The target was a CARD domain-containing protein from Trichoplax.

Target sequence: MVLSKYITDIIDKEYPQILSDVPLVDIVFDLRSIGLISDDEVDKLKDGCQSNKERIFHFIKILKSRSDDNYFQFCCILKDSQVTHIQDLGRKLEIEANASRNERDNLTSRNQATSSRTKASKSNI

Starting nanobody, numbered sequentially along the chain: QVQLVESGGGLVQAEGSLRLSCLVSGDLFDNALLGWYRQAPGKQREFVARIASSGSTRYADSVRGRFTISKDNSKKTLYLQMGSLQPEDTAVYYCRLLSEQEYWGQGTQVTVSS

A model of the two together, with the target as the first chain:
Amino acid sequence: MVLSKYITDIIDKEYPQILSDVPLVDIVFDLRSIGLISDDEVDKLKDGCQSNKERIFHFIKILKSRSDDNYFQFCCILKDSQVTHIQDLGRKLEIEANASRNERDNLTSRNQATSSRTKASKSNI
Amino acid sequence: QVQLVESGGGLVQAEGSLRLSCLVSGDLFDNALLGWYRQAPGKQREFVARIASSGSTRYADSVRGRFTISKDNSKKTLYLQMGSLQPEDTAVYYCRLLSEQEYWGQGTQVTVSS
Repeated sequence: MVLSKYITDIIDKEYPQILSDVPLVDIVFDLRSIGLISDDEVDKLKDGCQSNKERIFHFIKILKSRSDDNYFQFCCILKDSQVTHIQDLGRKLEIEANASRNERDNLTSRNQATSSRTKASKSNI
Repeated sequence: QVQLVESGGGLVQAEGSLRLSCLVSGDLFDNALLGWYRQAPGKQREFVARIASSGSTRYADSVRGRFTISKDNSKKTLYLQMGSLQPEDTAVYYCRLLSEQEYWGQGTQVTVSS
């Protein structure tokens, strides 16, 4: 399964900040625990890369090959950090994705006639 | 239609213990990323603990060793066992379920007196 295009666009747009701020070595086991990366991919990301640029490049390829669920879970792992600029990146990535998803869903509803609104709770930020 | 309902909050003396529960209705519990968060007055909501579908757990440094997150898939219930409570743990505690969307409970107040 692959990411939705609107998420892939966000990743490409935010690549410089992802390269700068994502503490990949520190979160690799969190990523494994949610099934975003495999055991072999843990080994690659920890020990098999010559630079952080290479590490992030491989991670982005993996992330783009996973589900939208995995993307939002990755954002959550970042938001849960105690380091402020990492938290801020996680919030930013999530907010952009939610906004783009909501815009897509609204256009779909308008094109297919009105349906009932959902009452699901939203983020508190 | 996912609903999350927290319970178990209350007033407790410092060094005391509480156990929070979060009952989840709907189909998403077993495979979701579940967590506890808290918000003290005038502060942003902060991460406390999370548990992945695999059972792997993570904790904020401020609660590590004092709090334990767990879940019971048969009861669709997420737990937070809080020990060695301090006044700085005073907050509204929220449970969260994350799948493609984020679902939050209403919160339960925890107040730790000196």

Nothing was tested at the bench, so every structure and effect on binding is a computed prediction.

## Step 1: L33G + S54V

With L33G + S54V, the binder was predicted to bind the target far worse. In the template, the best design so far, L33 in CDR1 rested against the target's I34, Q73 and C76. The binder's S54 in CDR2 formed a hydrogen bond to the backbone of target S33. Glycine removed a packing side chain and valine removed a hydroxyl, so either could have contributed. The variant could not be placed reliably, and the starting design remained the template.

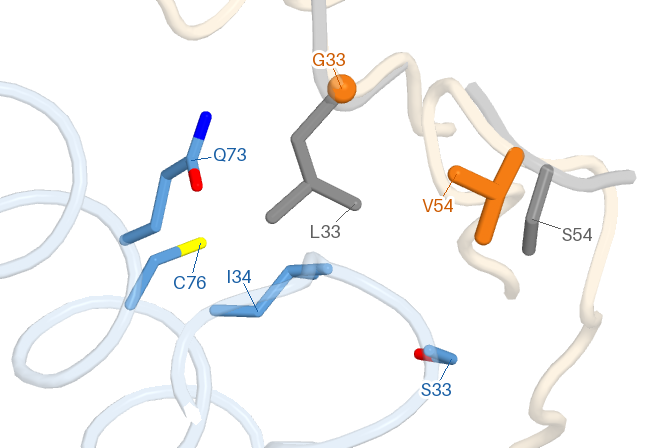
L33G + S54V laid onto the template's pose near target S33, I34, Q73 and C76, with old side chains gray, new ones orange and target residues blue. Only one of the repeated predictions is pictured each time, with dashes for its possible hydrogen bonds; a bond that most other predictions lack is treated as absent in the text.

## Step 2: L33F + R96S

Binding was evaluated for L33F + R96S, which hurt it severely in the model. Phenylalanine put a rigid ring where leucine had fitted against the target. Serine removed a positive charge from CDR3, although R96 had only grazed target C76. With no dependable pose, the two effects could not be separated.

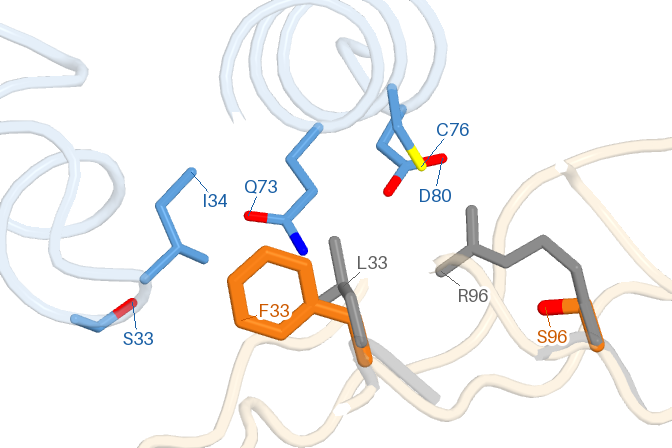
L33F + R96S superimposed on the template's pose, beside target S33, I34, Q73, C76 and D80.

## Step 3: E100Y + Q101D

The call for E100Y + Q101D was that predicted binding went down. The binder's E100 in CDR3 lay against target D69, despite their matching charges, and its backbone formed hydrogen bonds with target D69 and R101. The binder's Q101 only brushed target R101. Removing a repulsion and offering the arginine an acid might seem helpful, but no convincing complex emerged to show either benefit.

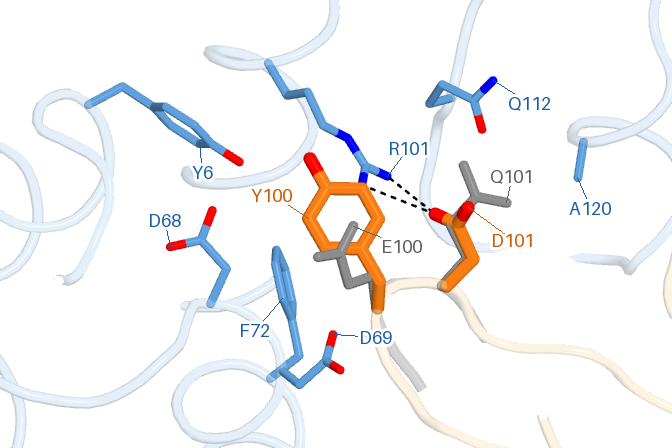
E100Y + Q101D with nearby target residues, including D68, D69, F72 and R101.

## Step 4: S54E + R96Y

Once S54E + R96Y was made, the binder was expected to bind much more weakly. Glutamate replaced the small hydroxyl that met the backbone of target S33 with a longer, charged group. Tyrosine replaced the arginine near target C76 with a neutral ring. The pair made the binder more negative against an acid-rich surface, a plausible handicap, although the new contacts were uncertain.

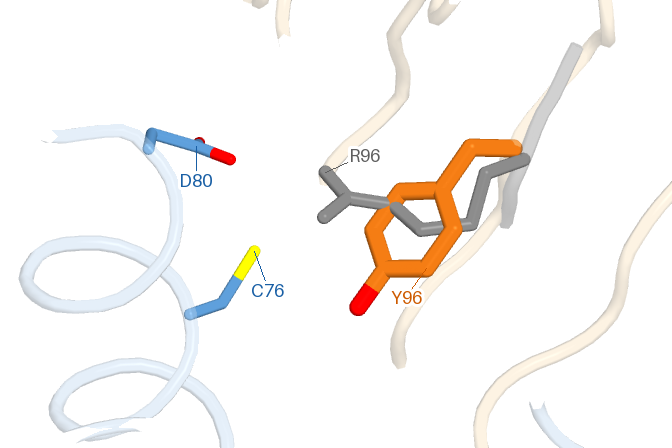
R96Y laid onto the template's pose, near target C76 and D80.

## Step 5: S54N + Y103S

Evaluation of S54N + Y103S showed that it hurt predicted binding. Asparagine can donate a hydrogen bond, but its geometry differs from serine's and may have suited the backbone of target S33 less well. Y103 in CDR3 had no consistent contact with the target, so any effect there was probably indirect. The variant's position on the target was unresolved.

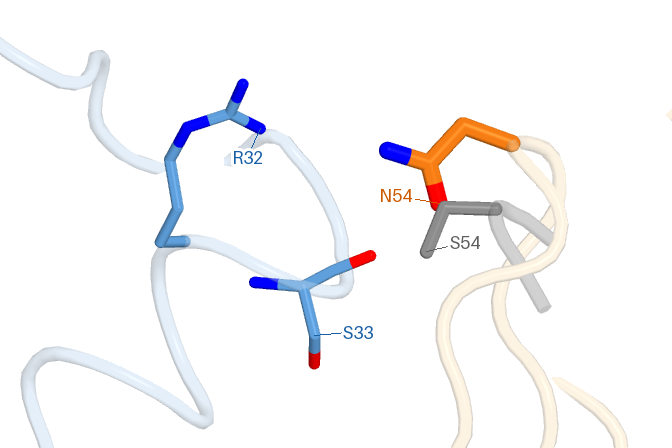
S54N beside target R32 and S33.

## Step 6: R58G + L98M

For R58G + L98M, the computed call was a drop in binding. R58 in CDR2 had lain against target D30 and formed a salt bridge with it, which glycine could not do. L98 in CDR3 had packed against target F72, Q73 and C76, and methionine offered a longer, more flexible substitute. Losing the bridge was a likely cost, but there was no trustworthy pose to confirm it.

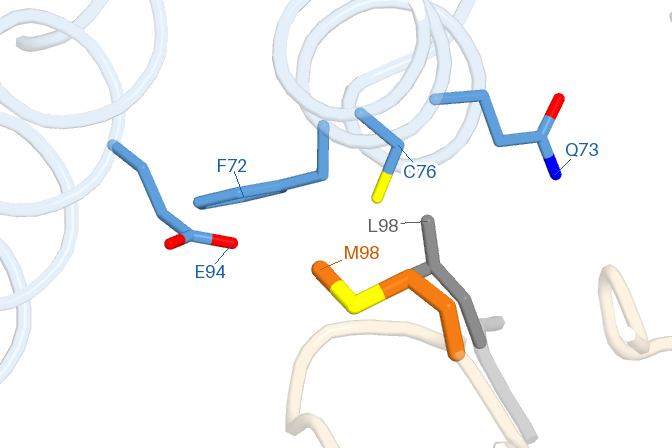
L98M among target F72, Q73, C76 and E94.

## Step 7: S54T + L98T

With S54T + L98T in place, the binder was predicted to bind far better. T54 kept the hydrogen bond to the backbone of target S33 and added packing against that residue, as suits a side chain with both a hydroxyl and a methyl group. T98 kept leucine's contacts with target F72, Q73 and C76 and gained a backbone hydrogen bond to Q73.

The binder's unchanged R96 now packed against target C76 and formed a salt bridge with target D80. The smaller residue at 98 may have let CDR3 settle closer, although neither threonine was tried alone. Both were carried forward in the new template.

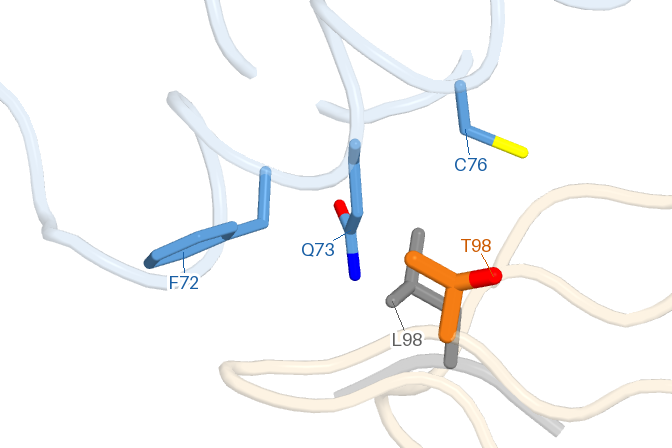
L98T against target F72, Q73 and C76.

## Step 8: A32G + R50F

Binding was computed for A32G + R50F, and it suffered heavily. R50 in CDR2 had formed salt bridges with target D30 and D80 while packing against I77. Phenylalanine could offer packing but could pair with neither acid. A32 in CDR1 made only glancing contact with target Q73, so the arginine was the likelier loss, though glycine may also have loosened the loop. No reliable complex was found.

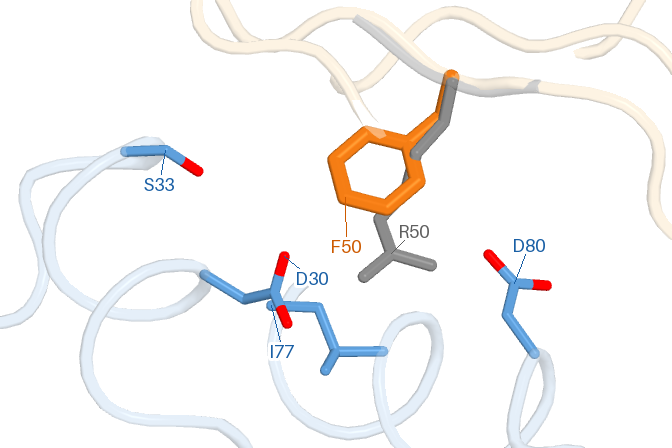
R50F superimposed on the template's pose, near target D30, S33, I77 and D80.

## Step 9: L33M + R58T

The prediction for L33M + R58T was that binding fell sharply. M33 packed against target Q73 and C76, as leucine did in this template. T58 still reached target D30, but with a hydrogen bond in place of arginine's salt bridge and packing. The binder's R50 also lost its contact with target I77. These differences suggested that a neutral hydrogen bond was a poor substitute for the charge pair, without ruling out a cost from methionine.

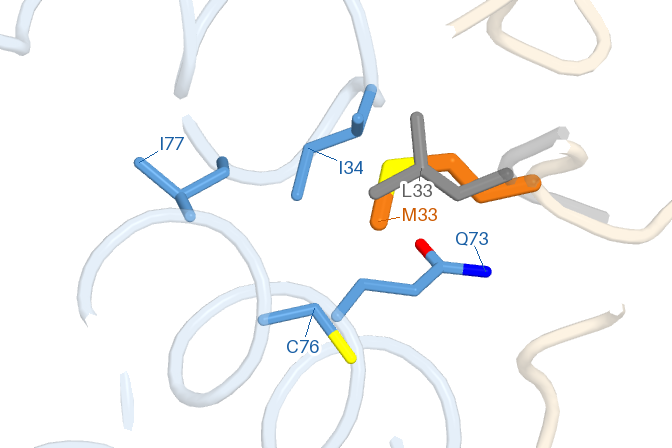
L33M beside target I34, Q73, C76 and I77.

## Step 10: T98I + E100A

When T98I + E100A was made, the binder was expected to bind worse. I98 kept the backbone hydrogen bond to target Q73 and the packing against Q73 and C76, but lost F72. A100 removed the repulsion from target D68 and D69, kept the backbone hydrogen bonds to D69 and R101, and packed against D68 and F72.

The wider interface shifted too. The binder's R96 left target C76 and D80 for a salt bridge with E94, close to the positive K79, and framework Y37 stopped packing against target D80. Those losses may have outweighed the relief of repulsion.

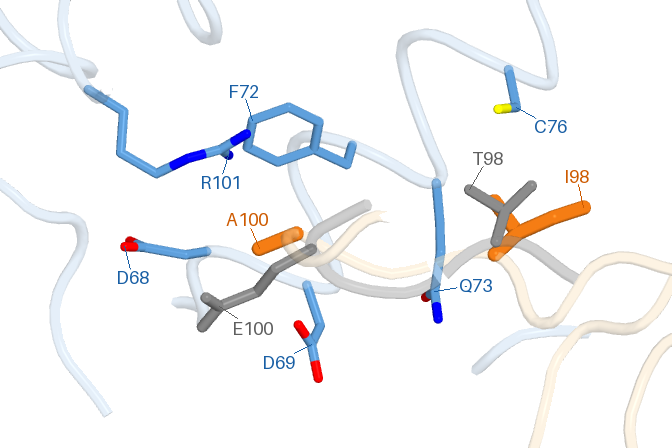
T98I + E100A among target D68, D69, F72, Q73, C76 and R101.

## Step 11: S56T + E102D

Binding was evaluated for S56T + E102D, which neither helped nor hurt appreciably in the model. T56 in CDR2 rested against target S33 just as serine had. D102 in CDR3, though shorter than glutamate, kept the salt bridge with target K79 and stayed near the like-charged E94. Similar chemistry gave similar contacts, and neither change was carried forward.

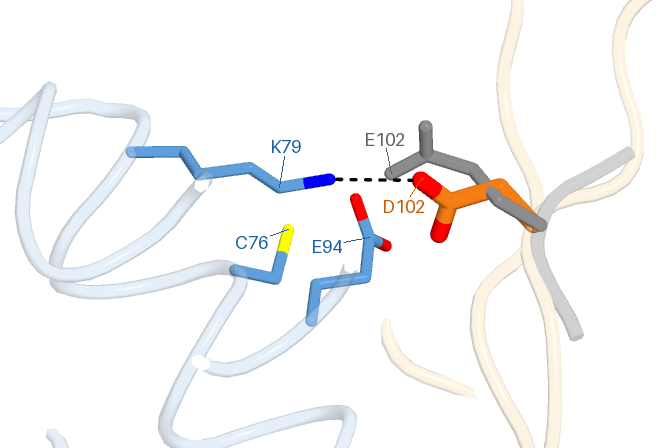
E102D near target C76, K79 and E94.

## Step 12: L33Y + E102D

The call for L33Y + E102D was a steep fall in predicted binding. The variant had no dependable pose. Since E102D had been tolerated alongside S56T, suspicion fell mainly on the tyrosine. Its ring may have been too large for the space leucine occupied against target Q73 and C76, which would also fit the earlier phenylalanine result.

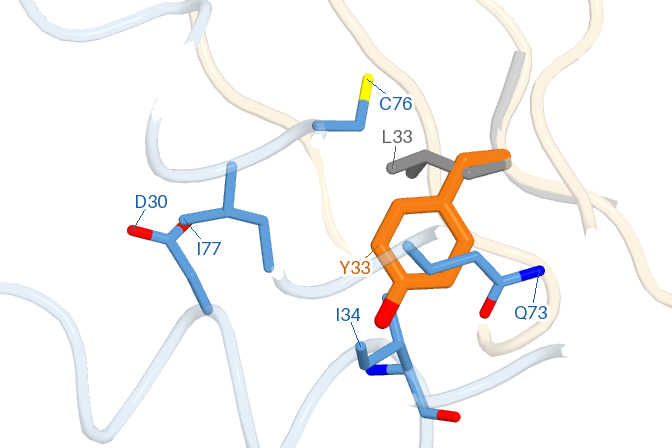
L33Y laid onto the template's pose, among target D30, I34, Q73, C76 and I77.

## Step 13: A32V + R96N

Given A32V + R96N, the binder was predicted to bind far less well. Asparagine lacked the reach and charge with which R96 packed against target C76 and paired with D80. Valine added branching to a CDR1 position that scarcely met target Q73. The lost salt bridge offered a reasonable explanation, but the model could not settle on a binding arrangement.

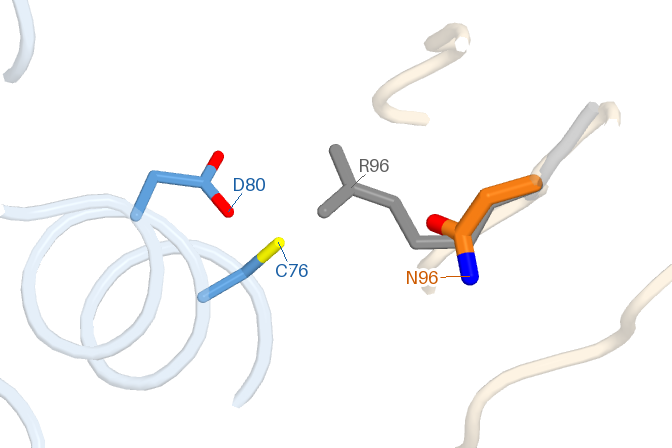
R96N superimposed on the template's pose, beside target C76 and D80.

## Step 14: R58F + S99V

On evaluation, R58F + S99V did great harm to computed binding. F58 made only faint contact with target D30, where arginine had supplied packing and a salt bridge. V99 in CDR3 packed against target D69, whereas serine had just skimmed D69, F72 and Q73. The binder's R96 also came near the like-charged target K79. The added packing apparently could not make up for the lost charge pair.

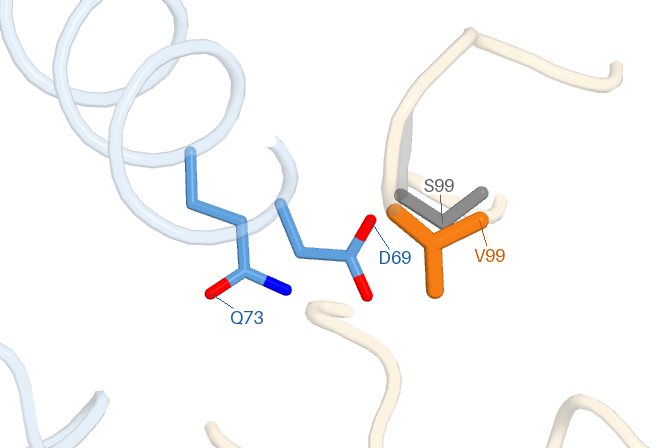
S99V beside target D69 and Q73.

## Step 15: L33P + T54Q

For L33P + T54Q, the forecast was that binding went far down. Proline constrained the CDR1 backbone and removed leucine's reach toward target Q73 and C76. Glutamine replaced the compact threonine, which both hydrogen-bonded to and packed against target S33, with a longer side chain. Either could have spoiled a close fit, and the variant could not be positioned with confidence.

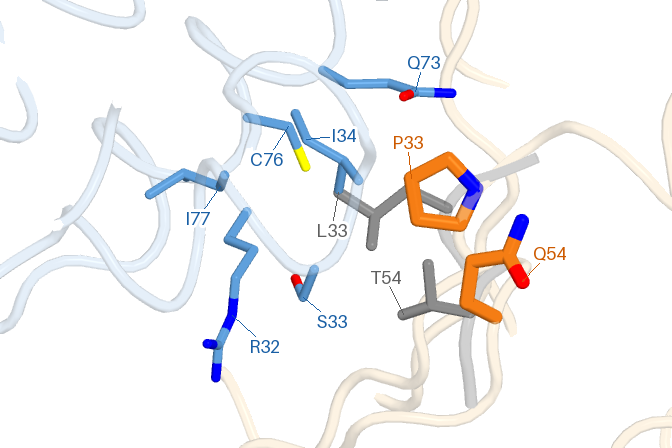
L33P + T54Q laid onto the template's pose, near target R32, S33, I34, Q73, C76 and I77.

## Step 16: R58E + E102K

With R58E + E102K, the binder was expected to bind the target much worse. Both changes reversed the charge of a salt-bridge partner. In the template's arrangement, E58 would face the negative target D30, and K102 the positive target K79. Lysine might have paired with nearby target E94, but no credible pose supported that possibility.

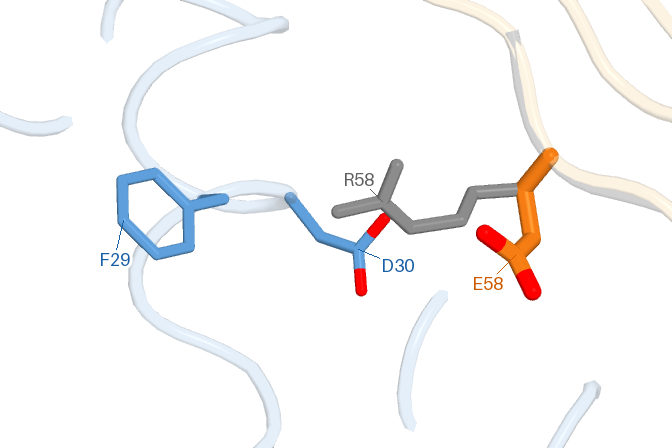
R58E superimposed on the template's pose, beside target F29 and D30.

## Step 17: A32L + R96E

Binding was modelled for A32L + R96E, and the pair weakened it greatly. Glutamate put a negative charge where arginine had paired with target D80, while leucine added bulk at the edge of the contact with target Q73. The new contacts could not be established. Every replacement of R96 so far had fared badly, consistent with a need for its charge and length, although each came with a second change.

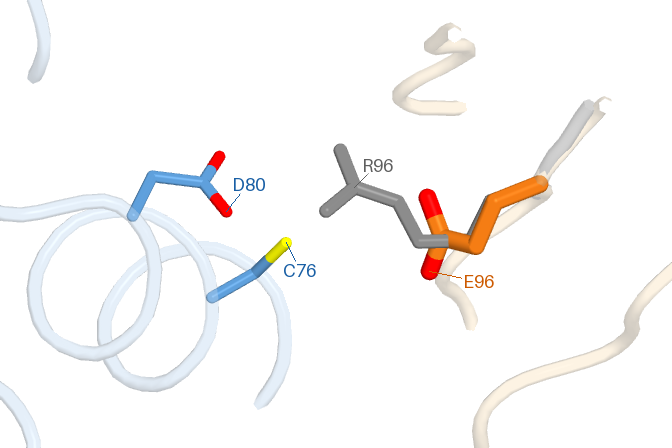
R96E laid onto the template's pose, near target C76 and D80.

## Step 18: A32P + T54G

The call for A32P + T54G was lower predicted binding. P32 only brushed target Q73, as alanine had. G54 lost the hydrogen bond and packing at target S33, and the binder shifted on the target. Its R96 traded target D80 for E94 and approached K79, while its E100 stopped packing against target D69. Threonine may have helped hold the binder in position, though proline could also have altered the fit.

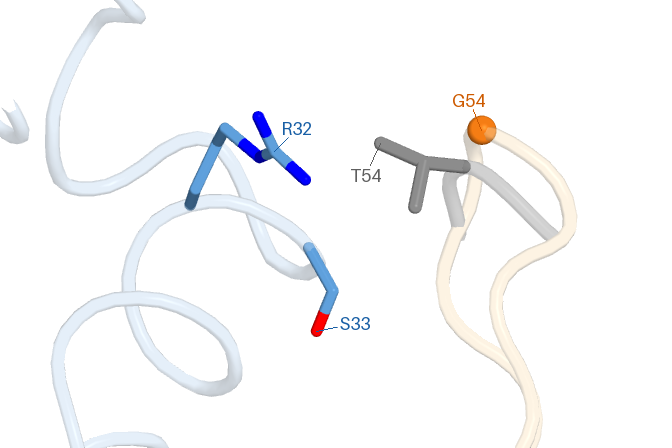
T54G beside target R32 and S33.

## Step 19: N31S + S56G

After N31S + S56G was made, the binder was predicted to bind far better. S31 in CDR1 barely reached target Q73, like the asparagine before it, and G56 gave up most of serine's contact with target S33. Elsewhere, the binder's R58 gained a hydrogen bond to the backbone of target D26, and its R96 came near target K79 while keeping the bridge to D80.

Glycine's flexibility may have helped CDR2 position R58, but the contacts did not fully explain so large a gain, and neither change was isolated. Both were carried forward.

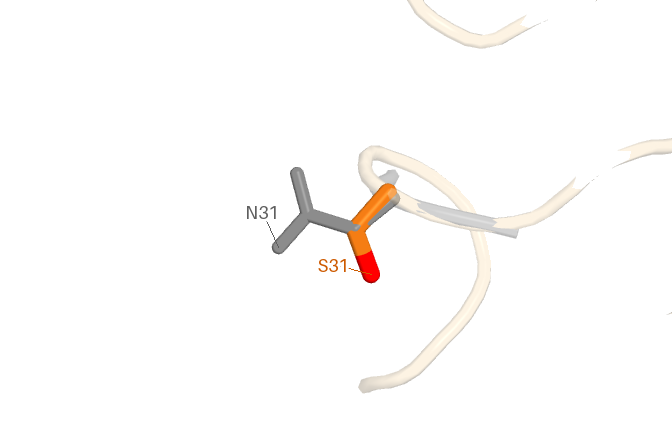
N31S, with no target residue close enough to be drawn.

## What the target wants from a binder

The best design combined N31S + S54T + S56G + L98T. Its modelled interface was confident, and it was predicted to bind far better than the starting nanobody.

Final sequence: QVQLVESGGGLVQAEGSLRLSCLVSGDLFDSALLGWYRQAPGKQREFVARIASTGGTRYADSVRGRFTISKDNSKKTLYLQMGSLQPEDTAVYYCRLTSEQEYWGQGTQVTVSS

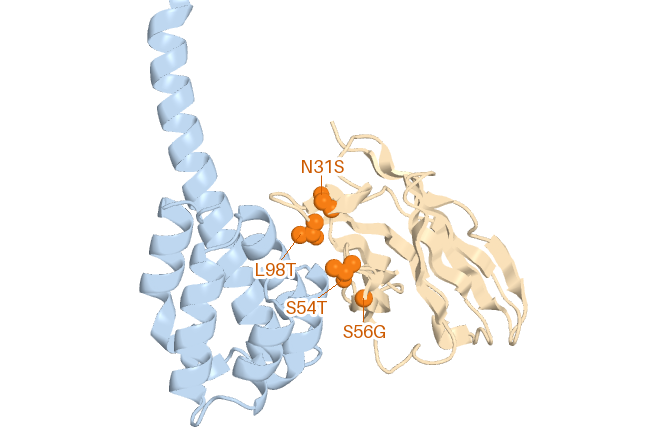
The whole final complex, with the target pale blue, the binder pale orange and the side chains that differ from the start shown as orange spheres.

The predictions favored positive charges facing the acids on the target's helices. The binder's R50 bridged target D30 and D80, R58 paired with D30, and R96 paired with D80. Framework Y37 and F47, which were never varied, also packed against target D80, with Y37 adding a hydrogen bond. Opposite target K79, an acid at binder position 102 fitted, and either glutamate or aspartate appeared to serve.

Between the charge pairs, the predictions favored modest side chains. These were leucine at binder position 33 against target I34, Q73 and C76, threonine at 98 against Q73 and C76, and threonine at 54 against S33. Serine at 31 and glycine at 56 were favored as a pair. The binder's E100 contributed backbone hydrogen bonds to target D69 and R101, and neither variant that removed its apparently awkward charge improved predicted binding.

The predictions argued against removing any of the three arginines, reversing charges at salt bridges, replacing L33 (especially with an aromatic ring), or putting a residue without a small hydroxyl side chain at position 54. Because every step combined two changes, these preferences for individual positions remain inferences.